User: The target is a cupin domain-containing protein.

Target sequence: MTPILYPNWKEKVVFSAAGPQPQTLVETDKFKAVLVGLEAGQKIPQHPAPIAVYHFLEGTGWMIVNGERFAVAPGVTVVAPHGAKRGVEAETRIAFLGVHGSSGQ

Starting nanobody, numbered sequentially along the chain: QVQLQESGGGLVQPGGSLRLSCAASGSTFDIALMGWYRQAPGKQRELVAAIDIGGRASYADSVKGRFTISRDNAKNTVYLQMNSLKPEDTAVYYCTAIVLSSSKRYWGQGTQVTVSS

Computed backbone of the complex, before any changes:
Amino acid sequence: MTPILYPNWKEKVVFSAAGPQPQTLVETDKFKAVLVGLEAGQKIPQHPAPIAVYHFLEGTGWMIVNGERFAVAPGVTVVAPHGAKRGVEAETRIAFLGVHGSSGQ
Amino acid sequence: QVQLQESGGGLVQPGGSLRLSCAASGSTFDIALMGWYRQAPGKQRELVAAIDIGGRASYADSVKGRFTISRDNAKNTVYLQMNSLKPEDTAVYYCTAIVLSSSKRYWGQGTQVTVSS
């Protein structure tokens, strides 16, 4: 794999009226990194996934992990344990970086 | 804990203007977002406008161009300037704040805005 540069996350992230459109930055057999945009009012329903780190770049809203709600804003980092159900609810337009372990699927 | 106190509601004729204020008090050091929702009788509470700590504002489509939200971070106060008011703007207006450290949303008690010819 050669180095990959994304100099401006704002040019990579996608916002869509149809819902969140994750943009893959890199995917390997060990982990996947994505940029995700949500318009205000959009949600990612809670779902189980591998251990992950979520870092919020823009906007305000909520991240839900196993039913517990955390307020999120730029600079907030949330770590979701392996197998935890996690979701996102946008109060304003939100952008975040997600890095999760490979599911092997 | 955060307490929110609204003021500035009232009765106004169509085409008129009002300025709402909301002051936050208590543990206010990490308010991420302040804003306004409204609820007309028989309707769901809906977003009107919100502003983050950096001053980035968002608006419902129904109020764009007529309403302006602003924030004085030093006073933990948010303002809603409402111009060109219509009967459809009649509602109870609720101030809201999202606080990071508590992971909670707080609501004010609401202020009535009535636009009537």
């Amino acid at each position: 794999m050669t180095p990959i540069l994304y100099p401006n996350w704002k040019e990579k992230v996608v916002f869509s009226a149809a819902g969140p459109q994750p943009q893959t930055l890199v995917e390997t057999d060990k982990f996947k990194a994505v940029l995700v945009g949500l318009e205000a009012g959009q949600k990612i329903p809670q779902h189980p996934a591998p251990i992950a780190v979520y870092h919020f770049l823009e906007g305000t809203g909520w991240m839900i992990v196993n039913g517990e709600r955390f307020a999120v804003a730029p600079g907030v980092t949330v770590v979701a344990p392996h197998g935890a159900k996690r979701g996102v609810e946008a109060e304003t337009r939100i952008a975040f970086l997600g890095v999760h372990g490979s599911s092997g699927q | 804990q955060v307490q929110l106190q609204e003021s500035g509601g009232g009765l106004v004729q169509p085409g008129g203007s009002l300025r709402l204020s909301c002051a936050a008090s208590g543990s206010t050091f990490d308010i991420a977002l302040m804003g306004w929702y409204r609820q007309a009788p028989g309707k769901q509470r809906e977003l009107v406008a919100a502003i983050d700590i950096g001053g980035r504002a968002s608006y419902a489509d129904s109020v764009k161009g007529r309403f302006t939200i602003s924030r004085d971070n030093a006073k933990n106060t948010v303002y809603l300037q409402m111009n060109s008011l219509k009967p459809e703007d009649t509602a109870v207006y609720y101030c809201t704040a999202i606080v990071l450290s508590s992971s909670k949303r707080y609501w004010g008690q609401g202020t009535q805005v009535t636009v009537s010819s």

Reply: The structures here are modeled, so every effect on binding is a prediction rather than a measurement.

User: What does the binder mutation D to R at position 52 do?

Reply: It ranks far lower than the start, which stays the working design. D52, in CDR2, only grazes target T60, and with arginine the binder has no reliable placement. A long, positive side chain may not fit where a short, negative one does.

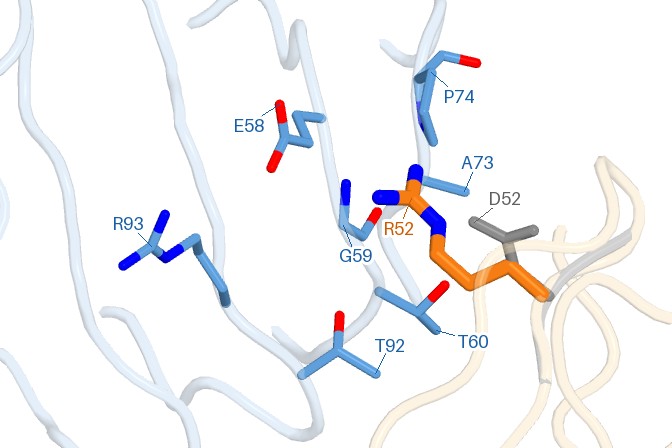
D to R at position 52 is overlaid on the earlier pose, with the old side chain gray, the new one orange and target residues, including T60 and T92, blue. Here and below, any dashes link polar atoms that lie close in one sampled model; the text goes by what most predictions agree on, which may be fewer bonds.

User: How about L to F at position 100 with R to Y at position 105?

Reply: The pair is predicted to be very damaging. In CDR3, L100 lies against target A71, V72, A73 and V76, while R105 rests on target W62 and forms a salt bridge with E91. The variant has no dependable pose. Added bulk, lost charge or both could be responsible.

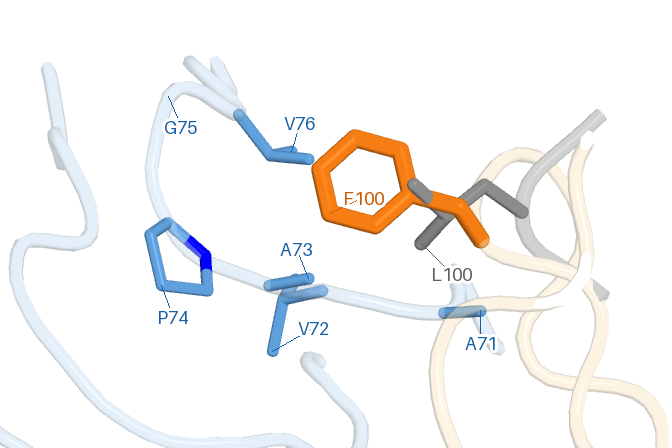
L to F at position 100 is overlaid on the earlier pose near target A71, V72, A73 and V76.

User: And L to T at position 33?

Reply: By the score, it is far inferior. L33, in CDR1, sits against target T60, and the variant cannot be placed with confidence. The smaller, more polar threonine probably gives up useful nonpolar contact.

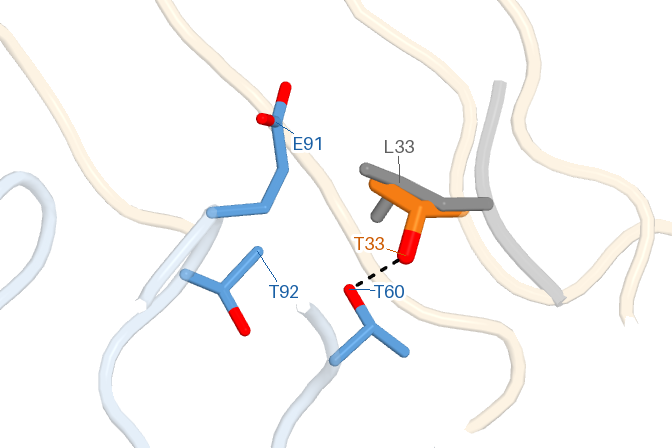
L to T at position 33 appears with target T60, E91 and T92.

User: What about S to I at position 58 plus S to T at position 103?

Reply: This round ranks much lower. Binder S58 brushes target T92, while S103 in CDR3 contacts target F70 and hydrogen-bonds to the backbone of A71. No convincing complex emerges, and either branched replacement might be the cause.

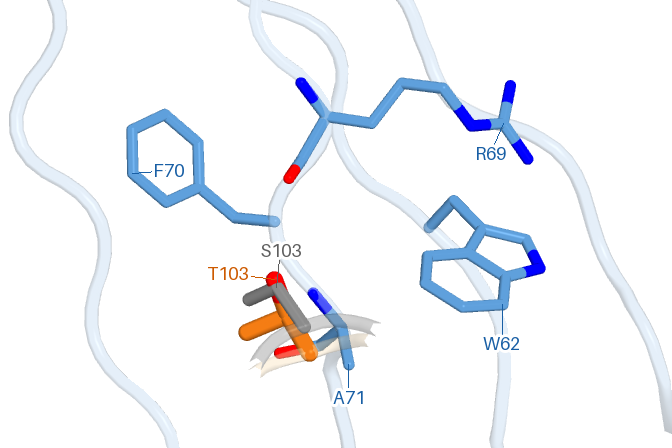
S to T at position 103 is overlaid on the earlier pose beside target F70 and A71.

User: What happens with A to V at position 32?

Reply: It is predicted to bind more tightly and becomes the working design. In CDR1, alanine hardly reaches target T60 and A73, whereas valine packs against both. Binder D52 also gains hydrogen bonds to target T60 and T92 and packing against T92, though binder L100 loses its contact with A73. Valine may fill a small gap and settle the neighboring loop.

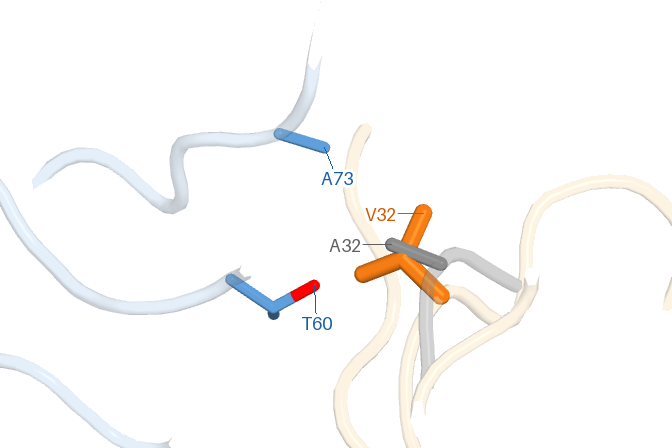
A to V at position 32 is shown with target T60 and A73.

User: How does D to Q at position 52 fare with R to Q at position 56?

Reply: Much weaker binding is predicted. In the working design, D52 hydrogen-bonds to target T60 and T92. R56, also in CDR2, touches target E58, T92 and R93, forming a salt bridge with E58 but sitting near the like charge of R93. The glutamines leave the pose uncertain, and their effects cannot be separated.

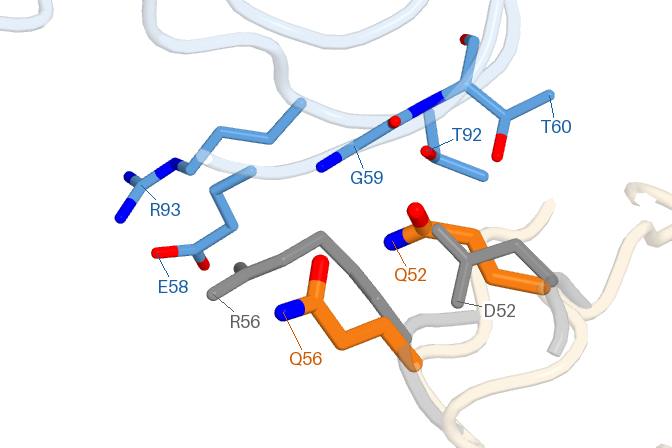
D to Q at position 52 and R to Q at position 56 are overlaid on the earlier pose near target E58, T60, T92 and R93.

User: And S to A at position 58?

Reply: This mutation is predicted to be advantageous and is carried forward. By now S58, in CDR2, hydrogen-bonds to the backbone of target E91. Alanine gives that up and only skims target A40 and E91, while binder D52 gains packing against T60. A closer fit there may outweigh the lost bond.

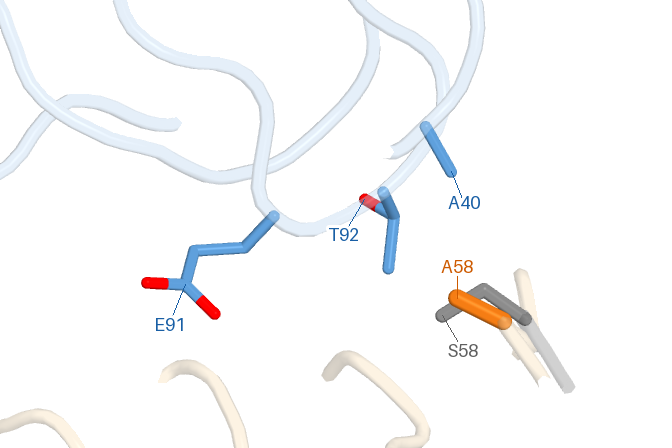
S to A at position 58 appears with target A40, E91 and T92.

User: What does D to Y at position 52 do?

Reply: It ranks far below the working design. Aspartate nestles against target T60 and T92 and hydrogen-bonds to both, while tyrosine yields no trustworthy pose. Its ring is probably too large for that space.

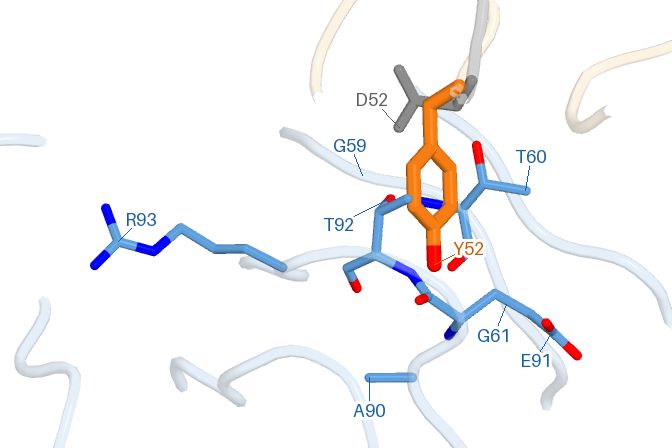
D to Y at position 52 is overlaid on the earlier pose among target T60, E91 and T92.

User: How about V to R at position 99?

Reply: It is predicted to be tolerated, ranking about level, and the working design keeps valine. Either residue at this CDR3 position makes only glancing contact with target A71, which may be why so different a side chain matters little.

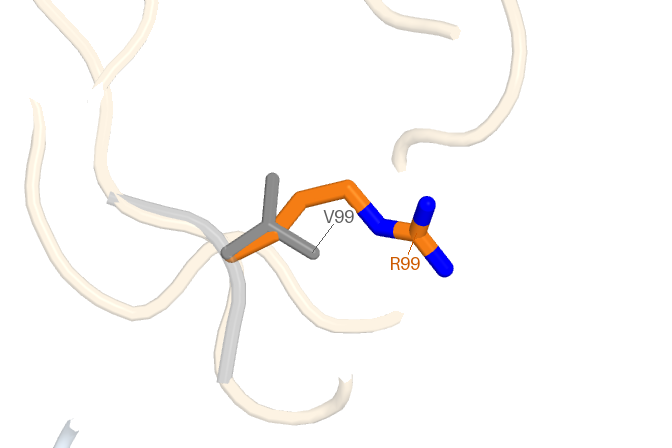
V to R at position 99 is shown with no target residue near enough to draw.

User: And D to L at position 52?

Reply: Leucine is far inferior by the score, and the binder's placement becomes uncertain. It is closer to aspartate in size but cannot make the hydrogen bonds to target T60 and T92, suggesting that polarity matters here too.

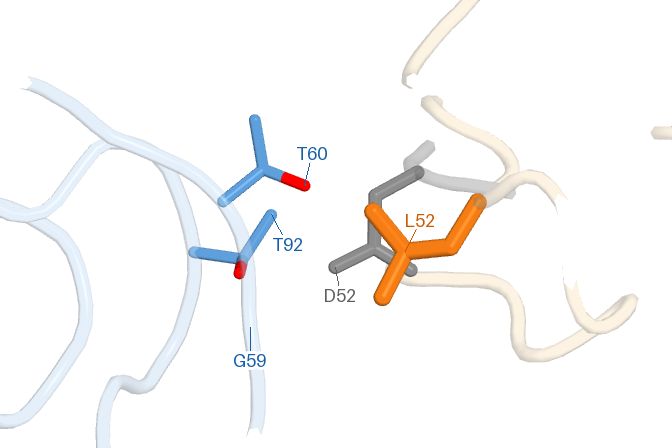
D to L at position 52 appears with target G59, T60 and T92.

User: What about D to R at position 52 on the present working design?

Reply: Again it is predicted to be very damaging, with no reliable pose. Arginine can donate hydrogen bonds, but target T60 and T92 seem to favor a short side chain that accepts them.

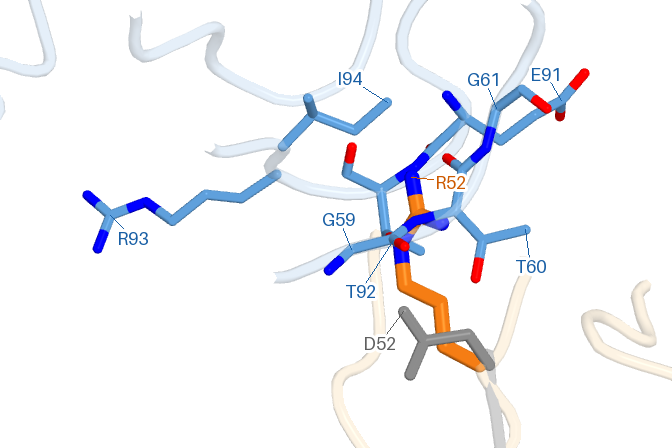
D to R at position 52 is overlaid on the earlier pose near target T60, T92 and R93.

User: What comes of R to K at position 56 with S to G at position 103?

Reply: Together they rank much lower. R56 lies against target E58, G59 and T92, and binder S103 engages target F70 and the A71 backbone. The variant finds no settled placement. Lysine keeps the charge, while glycine removes a side chain and may loosen CDR3, but this round isolates neither.

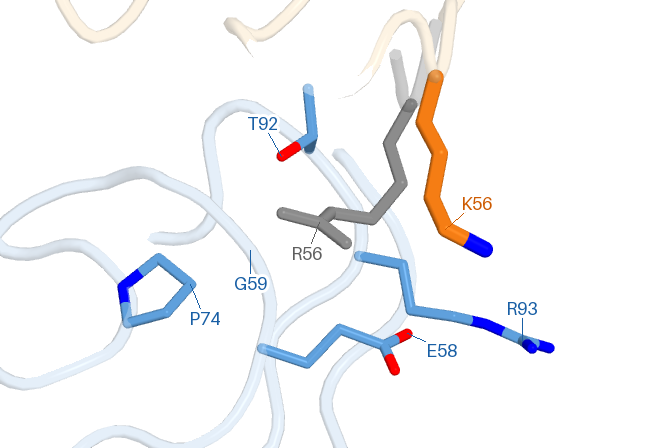
R to K at position 56 is overlaid on the earlier pose beside target E58, G59 and T92.

User: And L to Y at position 100?

Reply: The variant is predicted to bind far more weakly. Leucine covers the nonpolar target residues A71, V72 and V76, and tyrosine leaves no credible pose. This patch may prefer a compact aliphatic group to a ring, which also fits the paired round with phenylalanine.

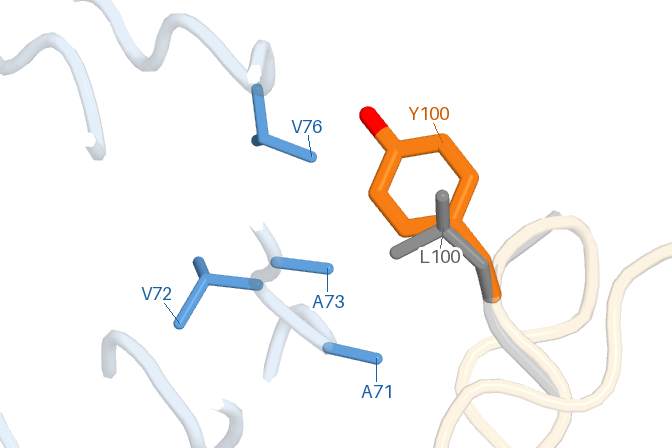
L to Y at position 100 is overlaid on the earlier pose near target A71, V72 and V76.

User: What does S to T at position 103 do alone?

Reply: It ranks far lower. Serine touches target F70 and hydrogen-bonds to the A71 backbone, whereas threonine keeps no consistent contact with the target. Its extra methyl group may prevent that close approach. This mutation could therefore account for the earlier result with isoleucine at binder position 58, whose own effect remains unknown.

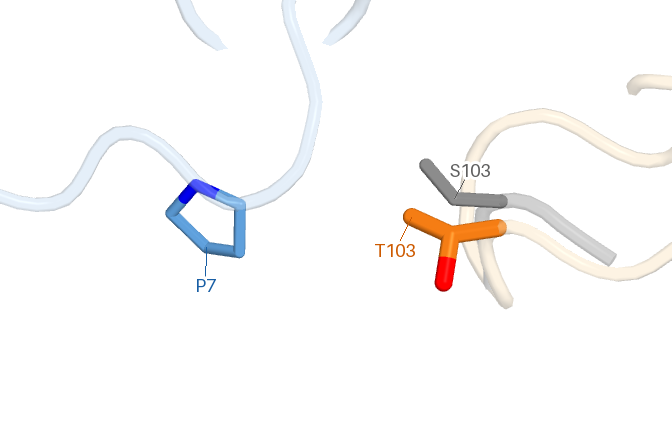
S to T at position 103 is shown near target P7, with the old binder overlaid on the new pose.

User: How about F to S at position 29 with R to L at position 56?

Reply: The pair is superior by the score, and both enter the working design. Position 29, in CDR1, has no lasting target contact before or after. Binder L56 still lies against target E58 and T92, though no longer G59. Removing a positive charge near target R93 might help, as might an indirect change in CDR1, but neither mutation can be credited alone.

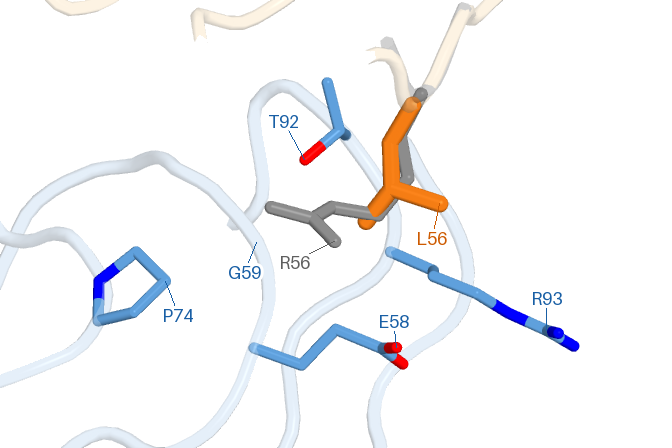
R to L at position 56 appears with target E58, G59, T92 and R93.

User: And L to V at position 33?

Reply: It is predicted to be strongly damaging. Valine contacts target T60 and E91 as leucine does, but binder D52 loses its hydrogen bonds to T60 and T92 and its packing against T92. Binder Y37 gains a hydrogen bond to target E91, and binder A58 gains contact with T92, apparently without compensating. As with threonine, a shorter side chain may alter how the binder sits.

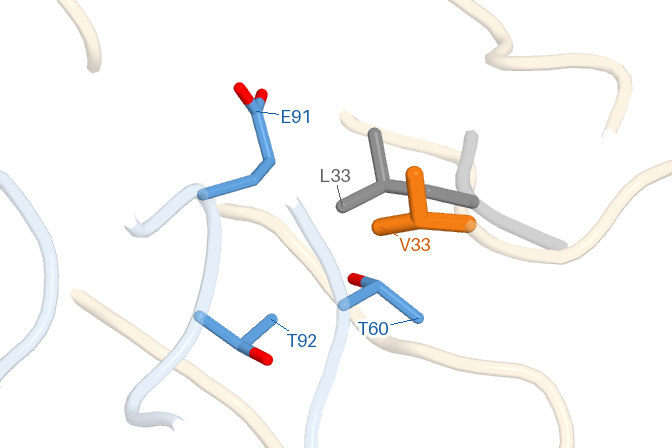
L to V at position 33 is shown with target T60, E91 and T92.

User: What does R to Y at position 105 do alone?

Reply: Far weaker binding is predicted. Arginine both leans on target W62 and forms a salt bridge with E91, while the tyrosine variant cannot be placed reliably. A ring might pack against tryptophan, but it cannot replace the charge.

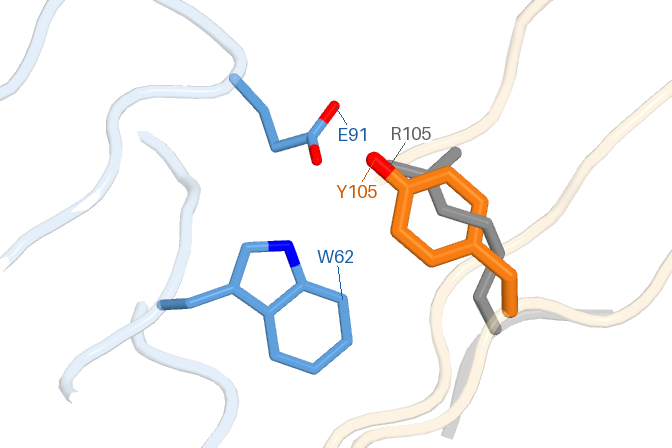
R to Y at position 105 is overlaid on the earlier pose beside target W62 and E91.

User: Which design is best overall?

Reply: The working design, with F to S at position 29, A to V at position 32, R to L at position 56 and S to A at position 58. It ranks far higher than the start, and its interface is confidently predicted.

Its sequence: QVQLQESGGGLVQPGGSLRLSCAASGSTSDIVLMGWYRQAPGKQRELVAAIDIGGLAAYADSVKGRFTISRDNAKNTVYLQMNSLKPEDTAVYYCTAIVLSSSKRYWGQGTQVTVSS

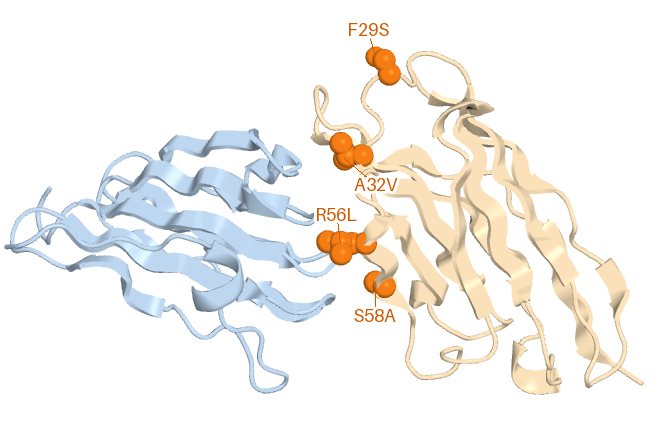
The whole final complex shows the target in pale blue, the binder in pale orange and side chains that differ from the start as orange spheres.

User: What does this target want from a binder?

Reply: Around target T60 and T92, the predictions favor a short hydrogen-bond acceptor, binder D52, with nonpolar packing from V32 and L33. Nearby, alanine suits binder position 58, and position 56 needs no positive charge.

In CDR3, they favor I98 against target W62 and E91, aliphatic L100 on target A71, V72 and V76, a small S103 bonding to the target's A71 backbone, and positive R105 spanning target W62 and E91. They argue against replacing D52, shortening L33, adding a branch at position 103, or putting tyrosine at position 100 or 105.